The binder, an antibody Fv, covers a surface of strands and loops on the DWNN domain of the Arabidopsis thaliana E3 ubiquitin ligase PQT3-like, where hydrophobic side chains lie among polar and acidic ones. All structures and outcomes here are model predictions, untested by experiment.

Target sequence: IYYKFKSARDYDTIAMDGPFISVGILKDKIFETKHLGTGKDLDIVVSNAQTNEEYLDEAMLIPKNTSVLIRRVP

Starting binder: VH: EVQLVQSGAEVKKPGASVKVSCKASGYTFTNNLMHWVRQAPGQGLEWIGYIYPNNGDTTYARKFQGRVTMTADTSTSTVYMELSSLRSEDTAVYYCARPQQFYLAHFAYWGQGTLVTVSS VL: DVQVTQSPSSLSASVGDRVTITCRSSQSSTLYGKYDYLSWYLHKPGKAPQLLIYEASKRASGVPDRFSGSGSGTDFTLTISSLQPEDFATYYCQQLSGSSWTFGQGTKVEIK

Computed backbone of the complex, before any changes:
Amino acid sequence: IYYKFKSARDYDTIAMDGPFISVGILKDKIFETKHLGTGKDLDIVVSNAQTNEEYLDEAMLIPKNTSVLIRRVP
Amino acid sequence: EVQLVQSGAEVKKPGASVKVSCKASGYTFTNNLMHWVRQAPGQGLEWIGYIYPNNGDTTYARKFQGRVTMTADTSTSTVYMELSSLRSEDTAVYYCARPQQFYLAHFAYWGQGTLVTVSS
Amino acid sequence: DVQVTQSPSSLSASVGDRVTITCRSSQSSTLYGKYDYLSWYLHKPGKAPQLLIYEASKRASGVPDRFSGSGSGTDFTLTISSLQPEDFATYYCQQLSGSSWTFGQGTKVEIK
């Protein structure tokens, strides 16, 4: 998975154990990698970078090599 | 609206191959998996595999490894499933099926089915 | 391999009856987190299968609320609270576990 915060210029990557990753696991990995869970009551919204559609259910599955955009929300 | 329209019924002899098509419309073809599922007479539903038209990636159920090939043609929004070395037990209705967008785990939209009959 | 078993294989019921079908899997969907990728389908001869329930308990669009799903992990249940004439069909559960989309063997619901 290629992911990018709205304000970032370049995509980062997240390793996957198979052909898909759940939105819930993706969020957990992003929080761990960027230390977003420390000291704040914060969530993120994941959207498809090609279509701009949001992944609203944490049980949704994202295929490998998908690019996503990350937006922080209160 | 999402529509999946399959090719017509086929009659084949044992040892031959069959290629079934599924033409998709009403959504972005490259952004969704396309699965194939079959039902033999008197039997339950059986998953065969999927193709991801975005990049051509395929995954096949172990039972069909080596006999099935799935391809996609993005210019016509059509997926194909080819099953080789046909046997009488391959007689079945073959469905293409697609999940709801982003869910991937289930089959929300189905083609009308294609009867493939294998008889000597 | 993942094995998915439905119970019963068939049943006879009358219009208005409460019907319960169970689905048991040899593996949970744990590769993808705590989510239950278990779905239920209705299938009538000559027609394509129809999705009823996904994620164990969520009704698909347009599905009547007499259909409900429950369960987690490896044990799941489809309930039809008041059977209607159009509900006589074969029902399948289906699970995603790993890279395997596995159907149960089916449960035929017949008129008594």

Numbering is sequential along each chain. Binder residues are marked VH or VL, and unmarked residues belong to the target. Each round is compared with the parent sequence, the best design so far.

## Round 1: VH 103 and 105

Problem: Is the VH Y103G + VH A105P variant expected to keep, gain or lose binding?

Solution: It is likely to gain slightly, and becomes the parent sequence. In CDR-H3, glycine gives up tyrosine's packing against D57 and M60 but takes over a backbone hydrogen bond to L61 from VH F102. Proline rests against L61, which alanine only grazed. Flexible glycine and rigid proline may together fit the loop to this strand.

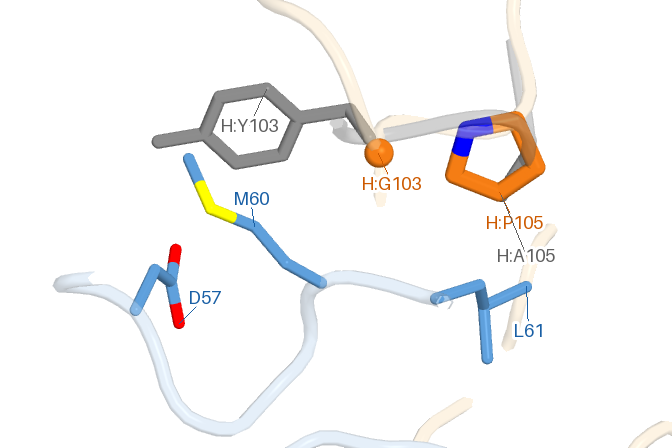
VH Y103G + VH A105P near D57, M60 and L61, with old side chains gray, new ones orange and target residues blue. Only one of the repeated predictions is pictured each time, with dashes for its possible hydrogen bonds; the text counts only contacts that most of the models share.

## Round 2: VH 103 and 105

Problem: After VH G103S + VH P105A, is the binder predicted to attach better?

Solution: No, it is predicted to attach about as before, so the parent sequence stays. The backbone bond and proline's packing on L61 fade to glancing contacts. Gains nearby may compensate: VH Q101 hydrogen-bonds to E53, and VH F102 reaches N48 and M60.

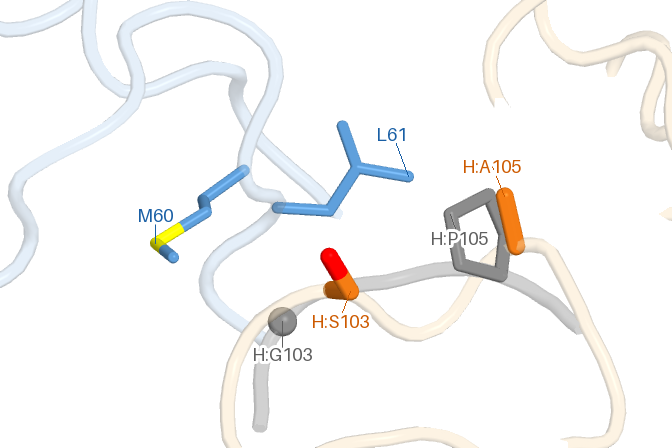
VH G103S + VH P105A beside M60 and L61.

## Round 3: VH 101 and VL 32

Problem: Does VH Q101V + VL Y32V weaken predicted binding?

Solution: No, predicted binding looks unaffected, and the pair is not adopted. VH V101 touches M60 as glutamine did. VL V32 keeps F20 but loses L61 and a backbone hydrogen bond to S22, perhaps offset by a new salt bridge from VH D57 to K64.

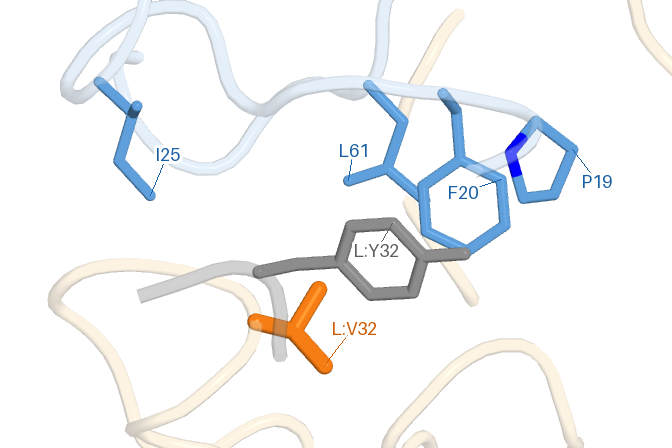
VL Y32V with P19, F20, I25 and L61.

## Round 4: VH 102 and 103

Problem: Is VH F102V + VH G103I a predicted gain-of-affinity change?

Solution: No, it reduces predicted affinity and is set aside. Isoleucine keeps the L61 backbone bond and adds packing on F20, L61 and P63. Valine, however, reaches only Y55, where phenylalanine spanned E53, E54 and Y55. Either the lost ring or the added bulk could be responsible.

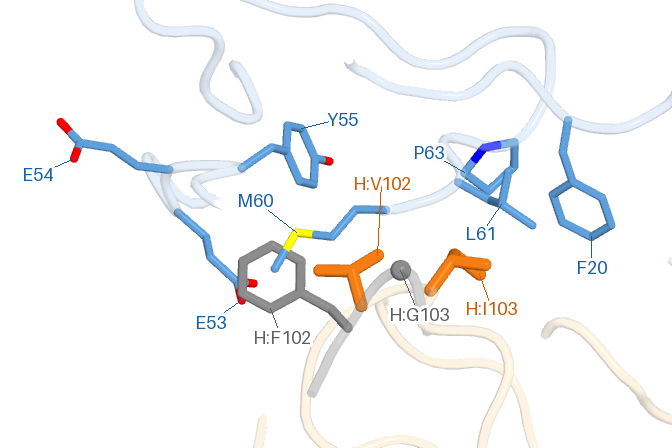
VH F102V + VH G103I among F20, E53, Y55, L61 and P63.

## Round 5: VH 101 and 103

Problem: Would the VH Q101H + VH G103Y variant be expected to bind less well than the parent sequence?

Solution: Yes, weaker binding is predicted, and neither substitution is kept. Histidine preserves the M60 contact. Tyrosine adds hydrogen bonds to N48 and Y55 and broad packing, but the binder shifts and VH T28 leaves T51 and E53. Making room for the ring may cost more than it returns.

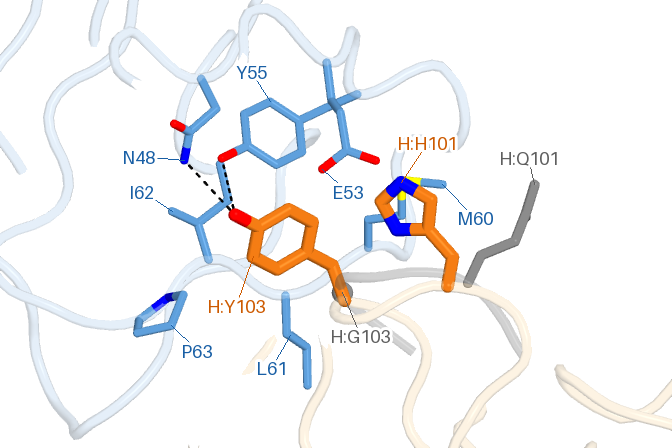
VH Q101H + VH G103Y with N48, Y55, M60, L61 and P63.

## Round 6: VH 103 and VL 32

Problem: Is VH G103Y + VL Y32F expected to keep, gain or lose binding?

Solution: It is predicted to lose binding, so the parent sequence stands. VH Y103 retains the backbone bond and lies against L61 and P63, while VL F32 trades F20, L61 and S22 for I25. Tyrosine at VH 103, shared with round 5, is a suspect, though not isolated.

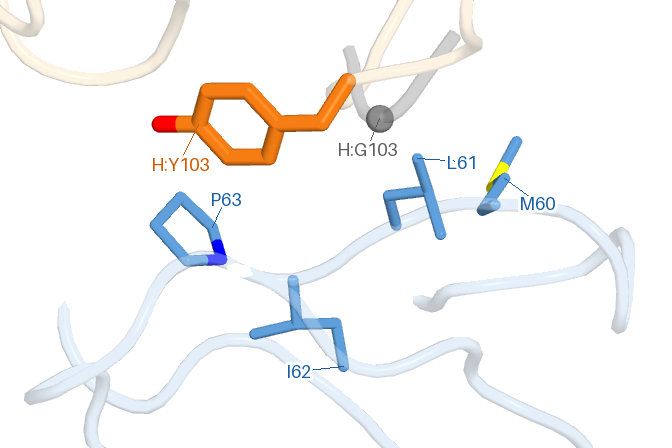
VH G103Y beside M60, L61, I62 and P63.

## Round 7: VH 33 and VL 99

Problem: Is the binder expected to attach better after VH L33W + VL S99W?

Solution: Yes, it is predicted to attach better, and both substitutions carry forward. In CDR-H1, leucine touched only F20, whereas tryptophan also covers L61, I62 and P63. In CDR-L3, serine touched only P19, whereas tryptophan stretches from D17 to F20. The broad rings probably bury more nonpolar surface. VH N55 and VH D57 also engage K64.

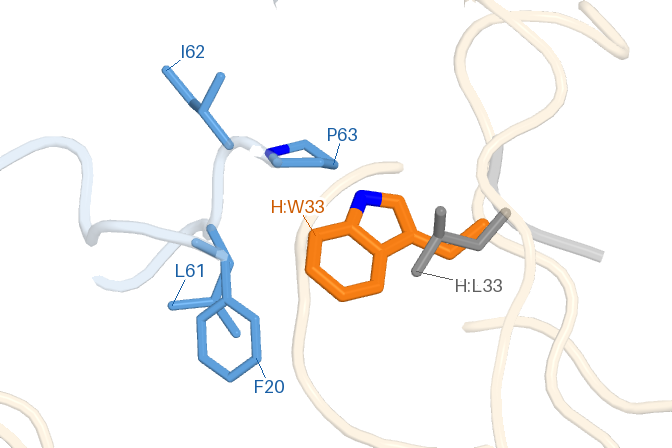
VH L33W with F20, L61, I62 and P63.

## Round 8: VH 54

Problem: Does VH N54Q weaken modelled binding?

Solution: No, it slightly strengthens predicted binding and joins the parent sequence. This CDR-H2 asparagine hydrogen-bonded to Q50. Glutamine lies against Q50 and bonds to N48 instead, so its extra methylene apparently provides useful reach while preserving the amide.

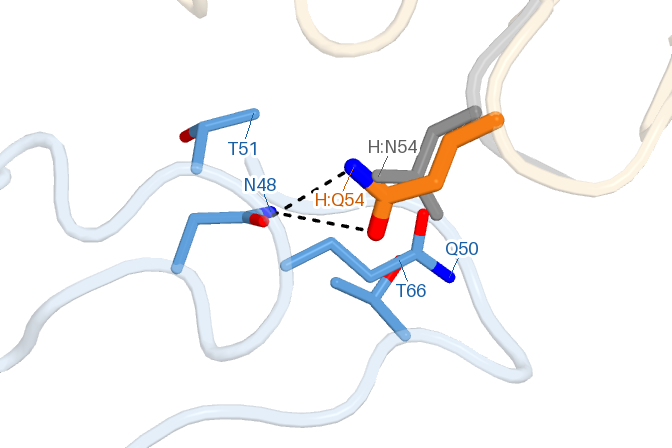
VH N54Q near N48, Q50, T51 and T66.

## Round 9: VL 35

Problem: Is VL Y35N a predicted gain-of-affinity substitution?

Solution: No, computed affinity is about unchanged, and tyrosine stays. Asparagine in this CDR-L1 position retains A59 but loses S22 and E58, including the E58 hydrogen bond. Those contacts may matter little, or new hydrogen bonds from VH T28 and VL Y32 may compensate.

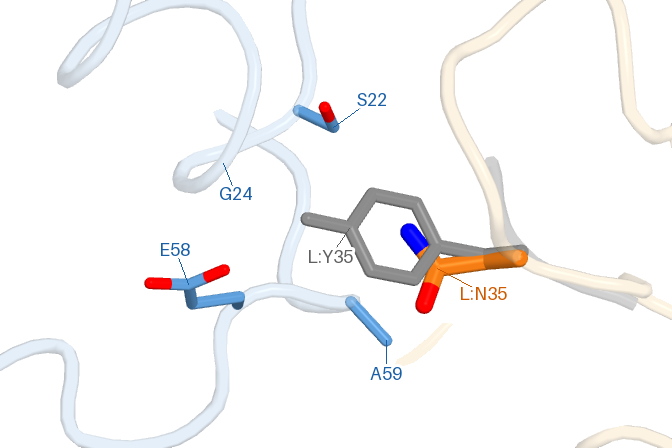
VL Y35N with S22, G24, E58 and A59.

## Round 10: VH 54 and 103

Problem: Is the VH Q54N + VH G103Y variant predicted to bind less well than the parent sequence?

Solution: Yes, far weaker binding is expected, and the pair is dropped. Asparagine returns to bonding with Q50, while tyrosine bonds to N48 and presses on Y55, L61 and P63. VH N31 loses its own N48 bond. Since undoing round 8 should cost little, tyrosine probably causes most of the loss.

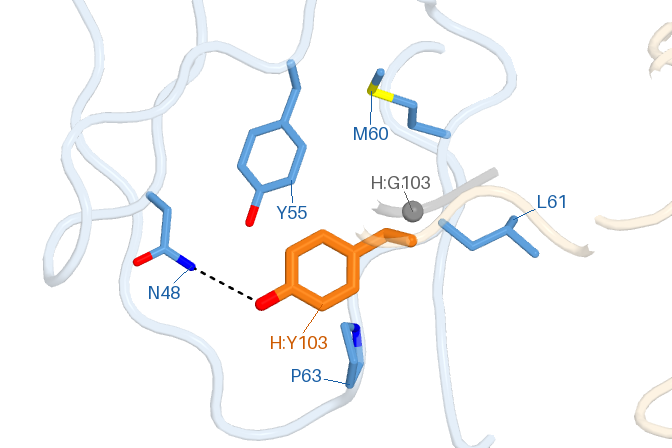
VH G103Y among N48, Y55, L61 and P63.

## Round 11: VH 33

Problem: Is the VH W33L variant expected to keep, gain or lose binding?

Solution: It is predicted to lose binding, so tryptophan remains. Leucine holds F20 but no longer reaches L61, I62 or P63, and VH N55 loses its bonds to the K64 and N65 backbone. This lone reversal shows that VH W33 contributes in its own right, without settling what VL W99 adds.

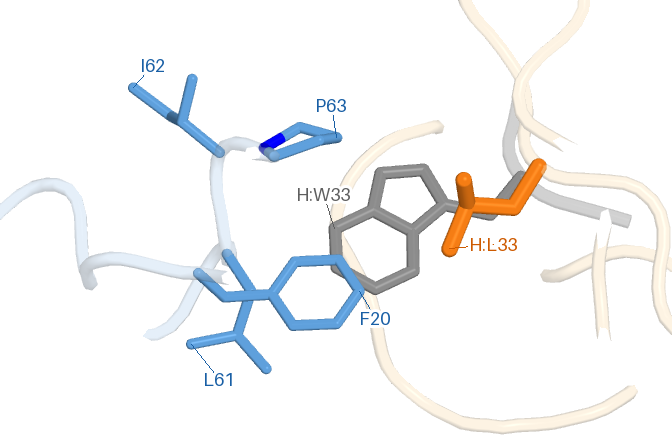
VH W33L beside F20, L61, I62 and P63.

## Round 12: VH 54 and VL 96

Problem: With VH Q54L + VL L96W, is the binder predicted to attach better than before?

Solution: No, it is modelled to attach less well, and neither is kept. Leucine touches Q50 and T51, but its side chain cannot hydrogen-bond to N48, which VH N31 also releases. Tryptophan adds L61 to an existing F20 contact. The lost polar bonds may explain the result, though the larger ring could contribute.

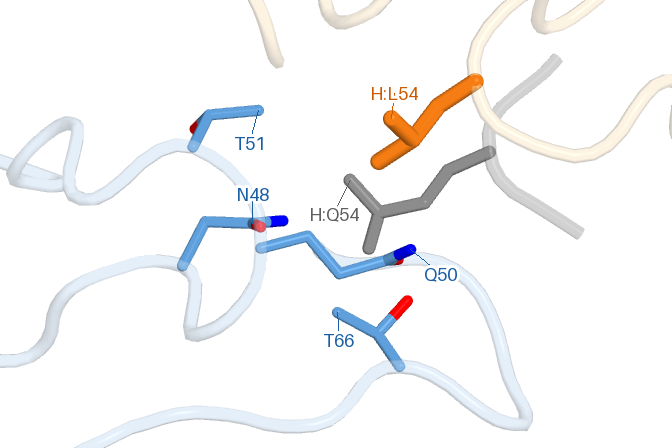
VH Q54L near N48, Q50, T51 and T66.

## Round 13: VH 103 and VL 35

Problem: Does VH G103F + VL Y35H weaken computed binding?

Solution: Yes, predicted binding falls sharply, and the parent sequence stays. Phenylalanine adds packing on Y55, L61 and P63, while VH N31 again loses its N48 bond. Histidine leaves S22 and moves the hydrogen bond from E58 to the A59 backbone. Because VL 35 tolerates asparagine, the ring at VH 103 seems the likelier cause.

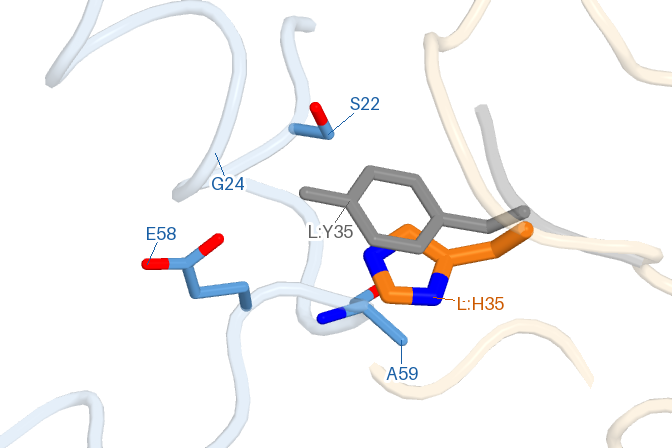
VL Y35H with S22, G24, E58 and A59.

## Round 14: VL 35

Problem: Does the VL Y35R substitution raise computed affinity?

Solution: No, predicted affinity is essentially unchanged, and it is not adopted. Arginine keeps A59, gives up S22 and E58, and forms a salt bridge with D57. VL K58 loses its bridge to that same aspartate, so one charge pair seems simply to replace another.

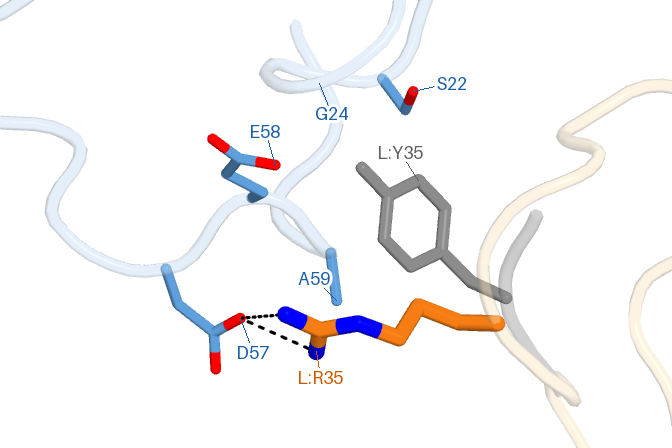
VL Y35R near S22, D57, E58 and A59.

## Round 15: VH 101

Problem: Is weaker binding expected from VH Q101M?

Solution: No, comparable binding is predicted, and glutamine stays. Both side chains lie against M60, suggesting that this contact needs no amide. VL Y35 loses its E58 hydrogen bond without evident cost.

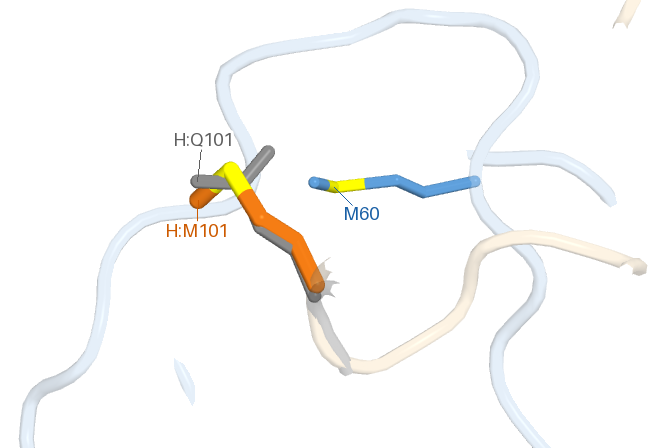
VH Q101M beside M60.

## Round 16: VH 31 and 103

Problem: Is VH N31S + VH G103S predicted to keep, gain or lose binding?

Solution: It is expected to lose binding and is set aside. In CDR-H1, asparagine hydrogen-bonded to N48, E53 and Y55, while the shorter serine reaches only E53. VH S103 keeps the L61 backbone bond and adds contacts with Y55 and M60. Its tolerance in round 2, albeit in another background, points tentatively to VH N31S.

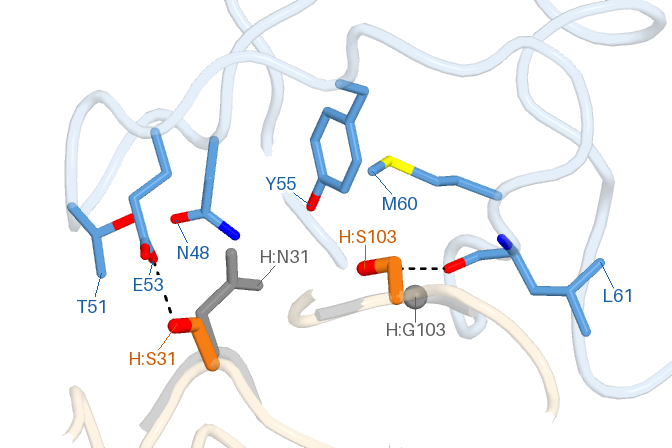
VH N31S + VH G103S with N48, E53, Y55, M60 and L61.

## Round 17: VH 31 and 105

Problem: After VH N31S + VH P105I, is the binder expected to attach better?

Solution: No, it is predicted to attach far less well, and the pair is dropped. Serine again loses N48 and Y55. Isoleucine touches L61 as proline did, so the contacts do not explain the larger loss. Proline's restraint on the loop may matter, although alanine is tolerated in round 2.

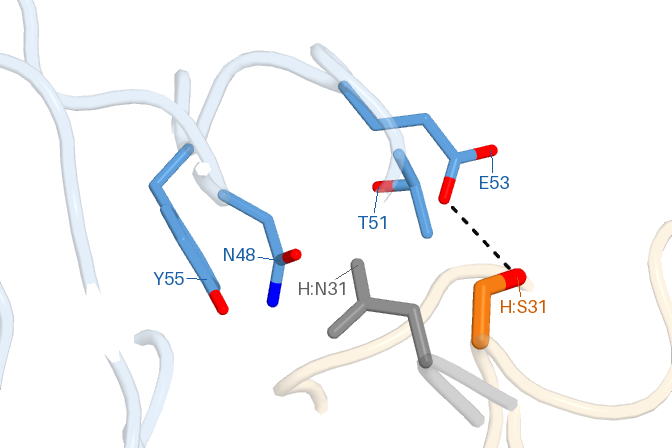
VH N31S near N48, T51, E53 and Y55.

## Round 18: VH 52

Problem: Does VH Y52I weaken modelled binding?

Solution: Yes, it is predicted to, so tyrosine remains. Isoleucine preserves this CDR-H2 position's contact with P63 but has no hydroxyl to offer N48. VH N31 also loses its N48 bond, suggesting that these polar contacts support one another.

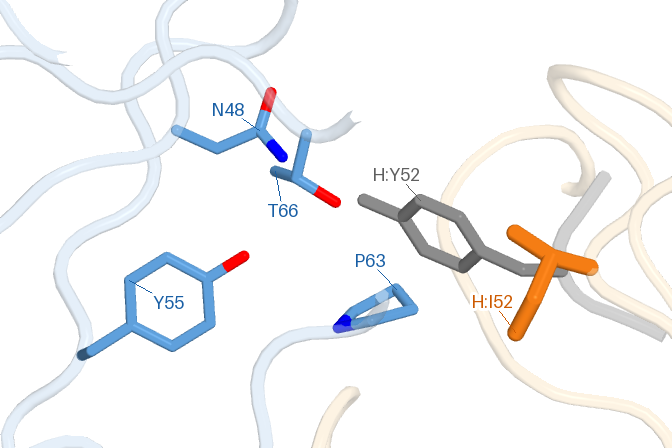
VH Y52I with N48, Y55, P63 and T66.

## Round 19: VH 52 and VL 58

Problem: Is VH Y52L + VL K58N a predicted gain-of-affinity change?

Solution: No, it lowers computed affinity and is not kept. Leucine, like isoleucine, holds P63 but forfeits the N48 bond. In CDR-L2, asparagine loses lysine's salt bridge with D57 and finds no lasting partner. Round 18 suggests that removing tyrosine could suffice, leaving lysine's share uncertain.

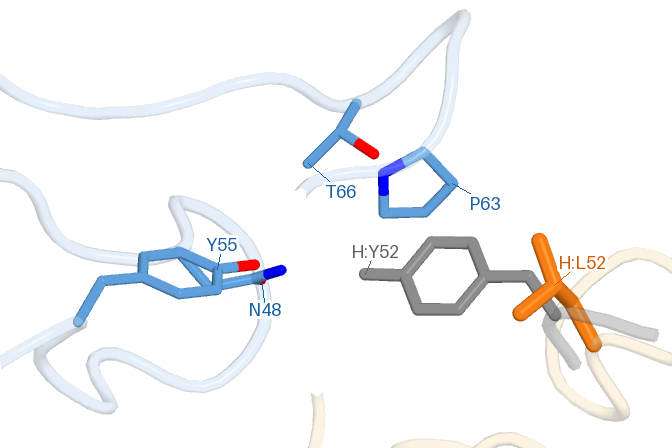
VH Y52L with N48, Y55, P63 and T66.

## What the predictions favor

The best design is the parent sequence from round 8, carrying VH L33W + VH N54Q + VH Y103G + VH A105P + VL S99W. It is predicted to bind far better than the starting binder, with moderate confidence in the modelled interface.

Final binder: VH: EVQLVQSGAEVKKPGASVKVSCKASGYTFTNNWMHWVRQAPGQGLEWIGYIYPQNGDTTYARKFQGRVTMTADTSTSTVYMELSSLRSEDTAVYYCARPQQFGLPHFAYWGQGTLVTVSS VL: DVQVTQSPSSLSASVGDRVTITCRSSQSSTLYGKYDYLSWYLHKPGKAPQLLIYEASKRASGVPDRFSGSGSGTDFTLTISSLQPEDFATYYCQQLSGWSWTFGQGTKVEIK

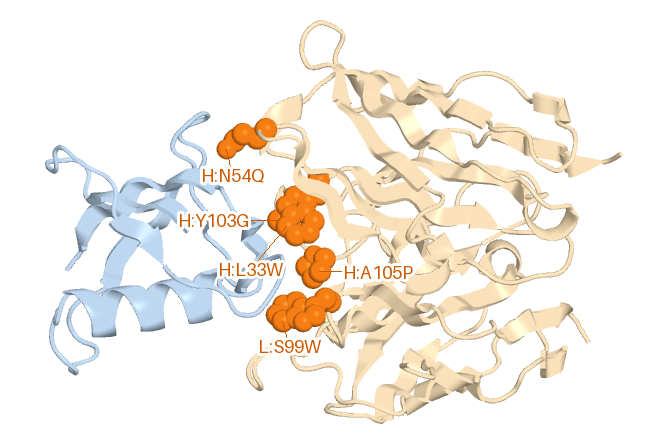
The whole final complex, with the target pale blue, the binder pale orange and side chains that differ from the start as orange spheres.

The predictions favor broad aromatic cover over F20, L61, I62 and P63, most clearly from tryptophan at VH 33. VL W99 extends that cover toward D17, and VH F102 lies across E53 to Y55, though neither is tested alone. Around N48, they favor hydrogen-bonding side chains with enough reach: VH N31, VH Y52 and VH Q54. Along L61, they favor a small residue at VH 103, with glycine paired with proline at VH 105 in the best design.

VH 101 and VL 35 appear more permissive, accepting methionine at the first and asparagine or arginine at the second. The predictions disfavor bulky residues at VH 103, even when these add contacts, and aliphatic replacements for the partners of N48. Serine at VH 31 also fares poorly in both pairings tried, especially with isoleucine at VH 105.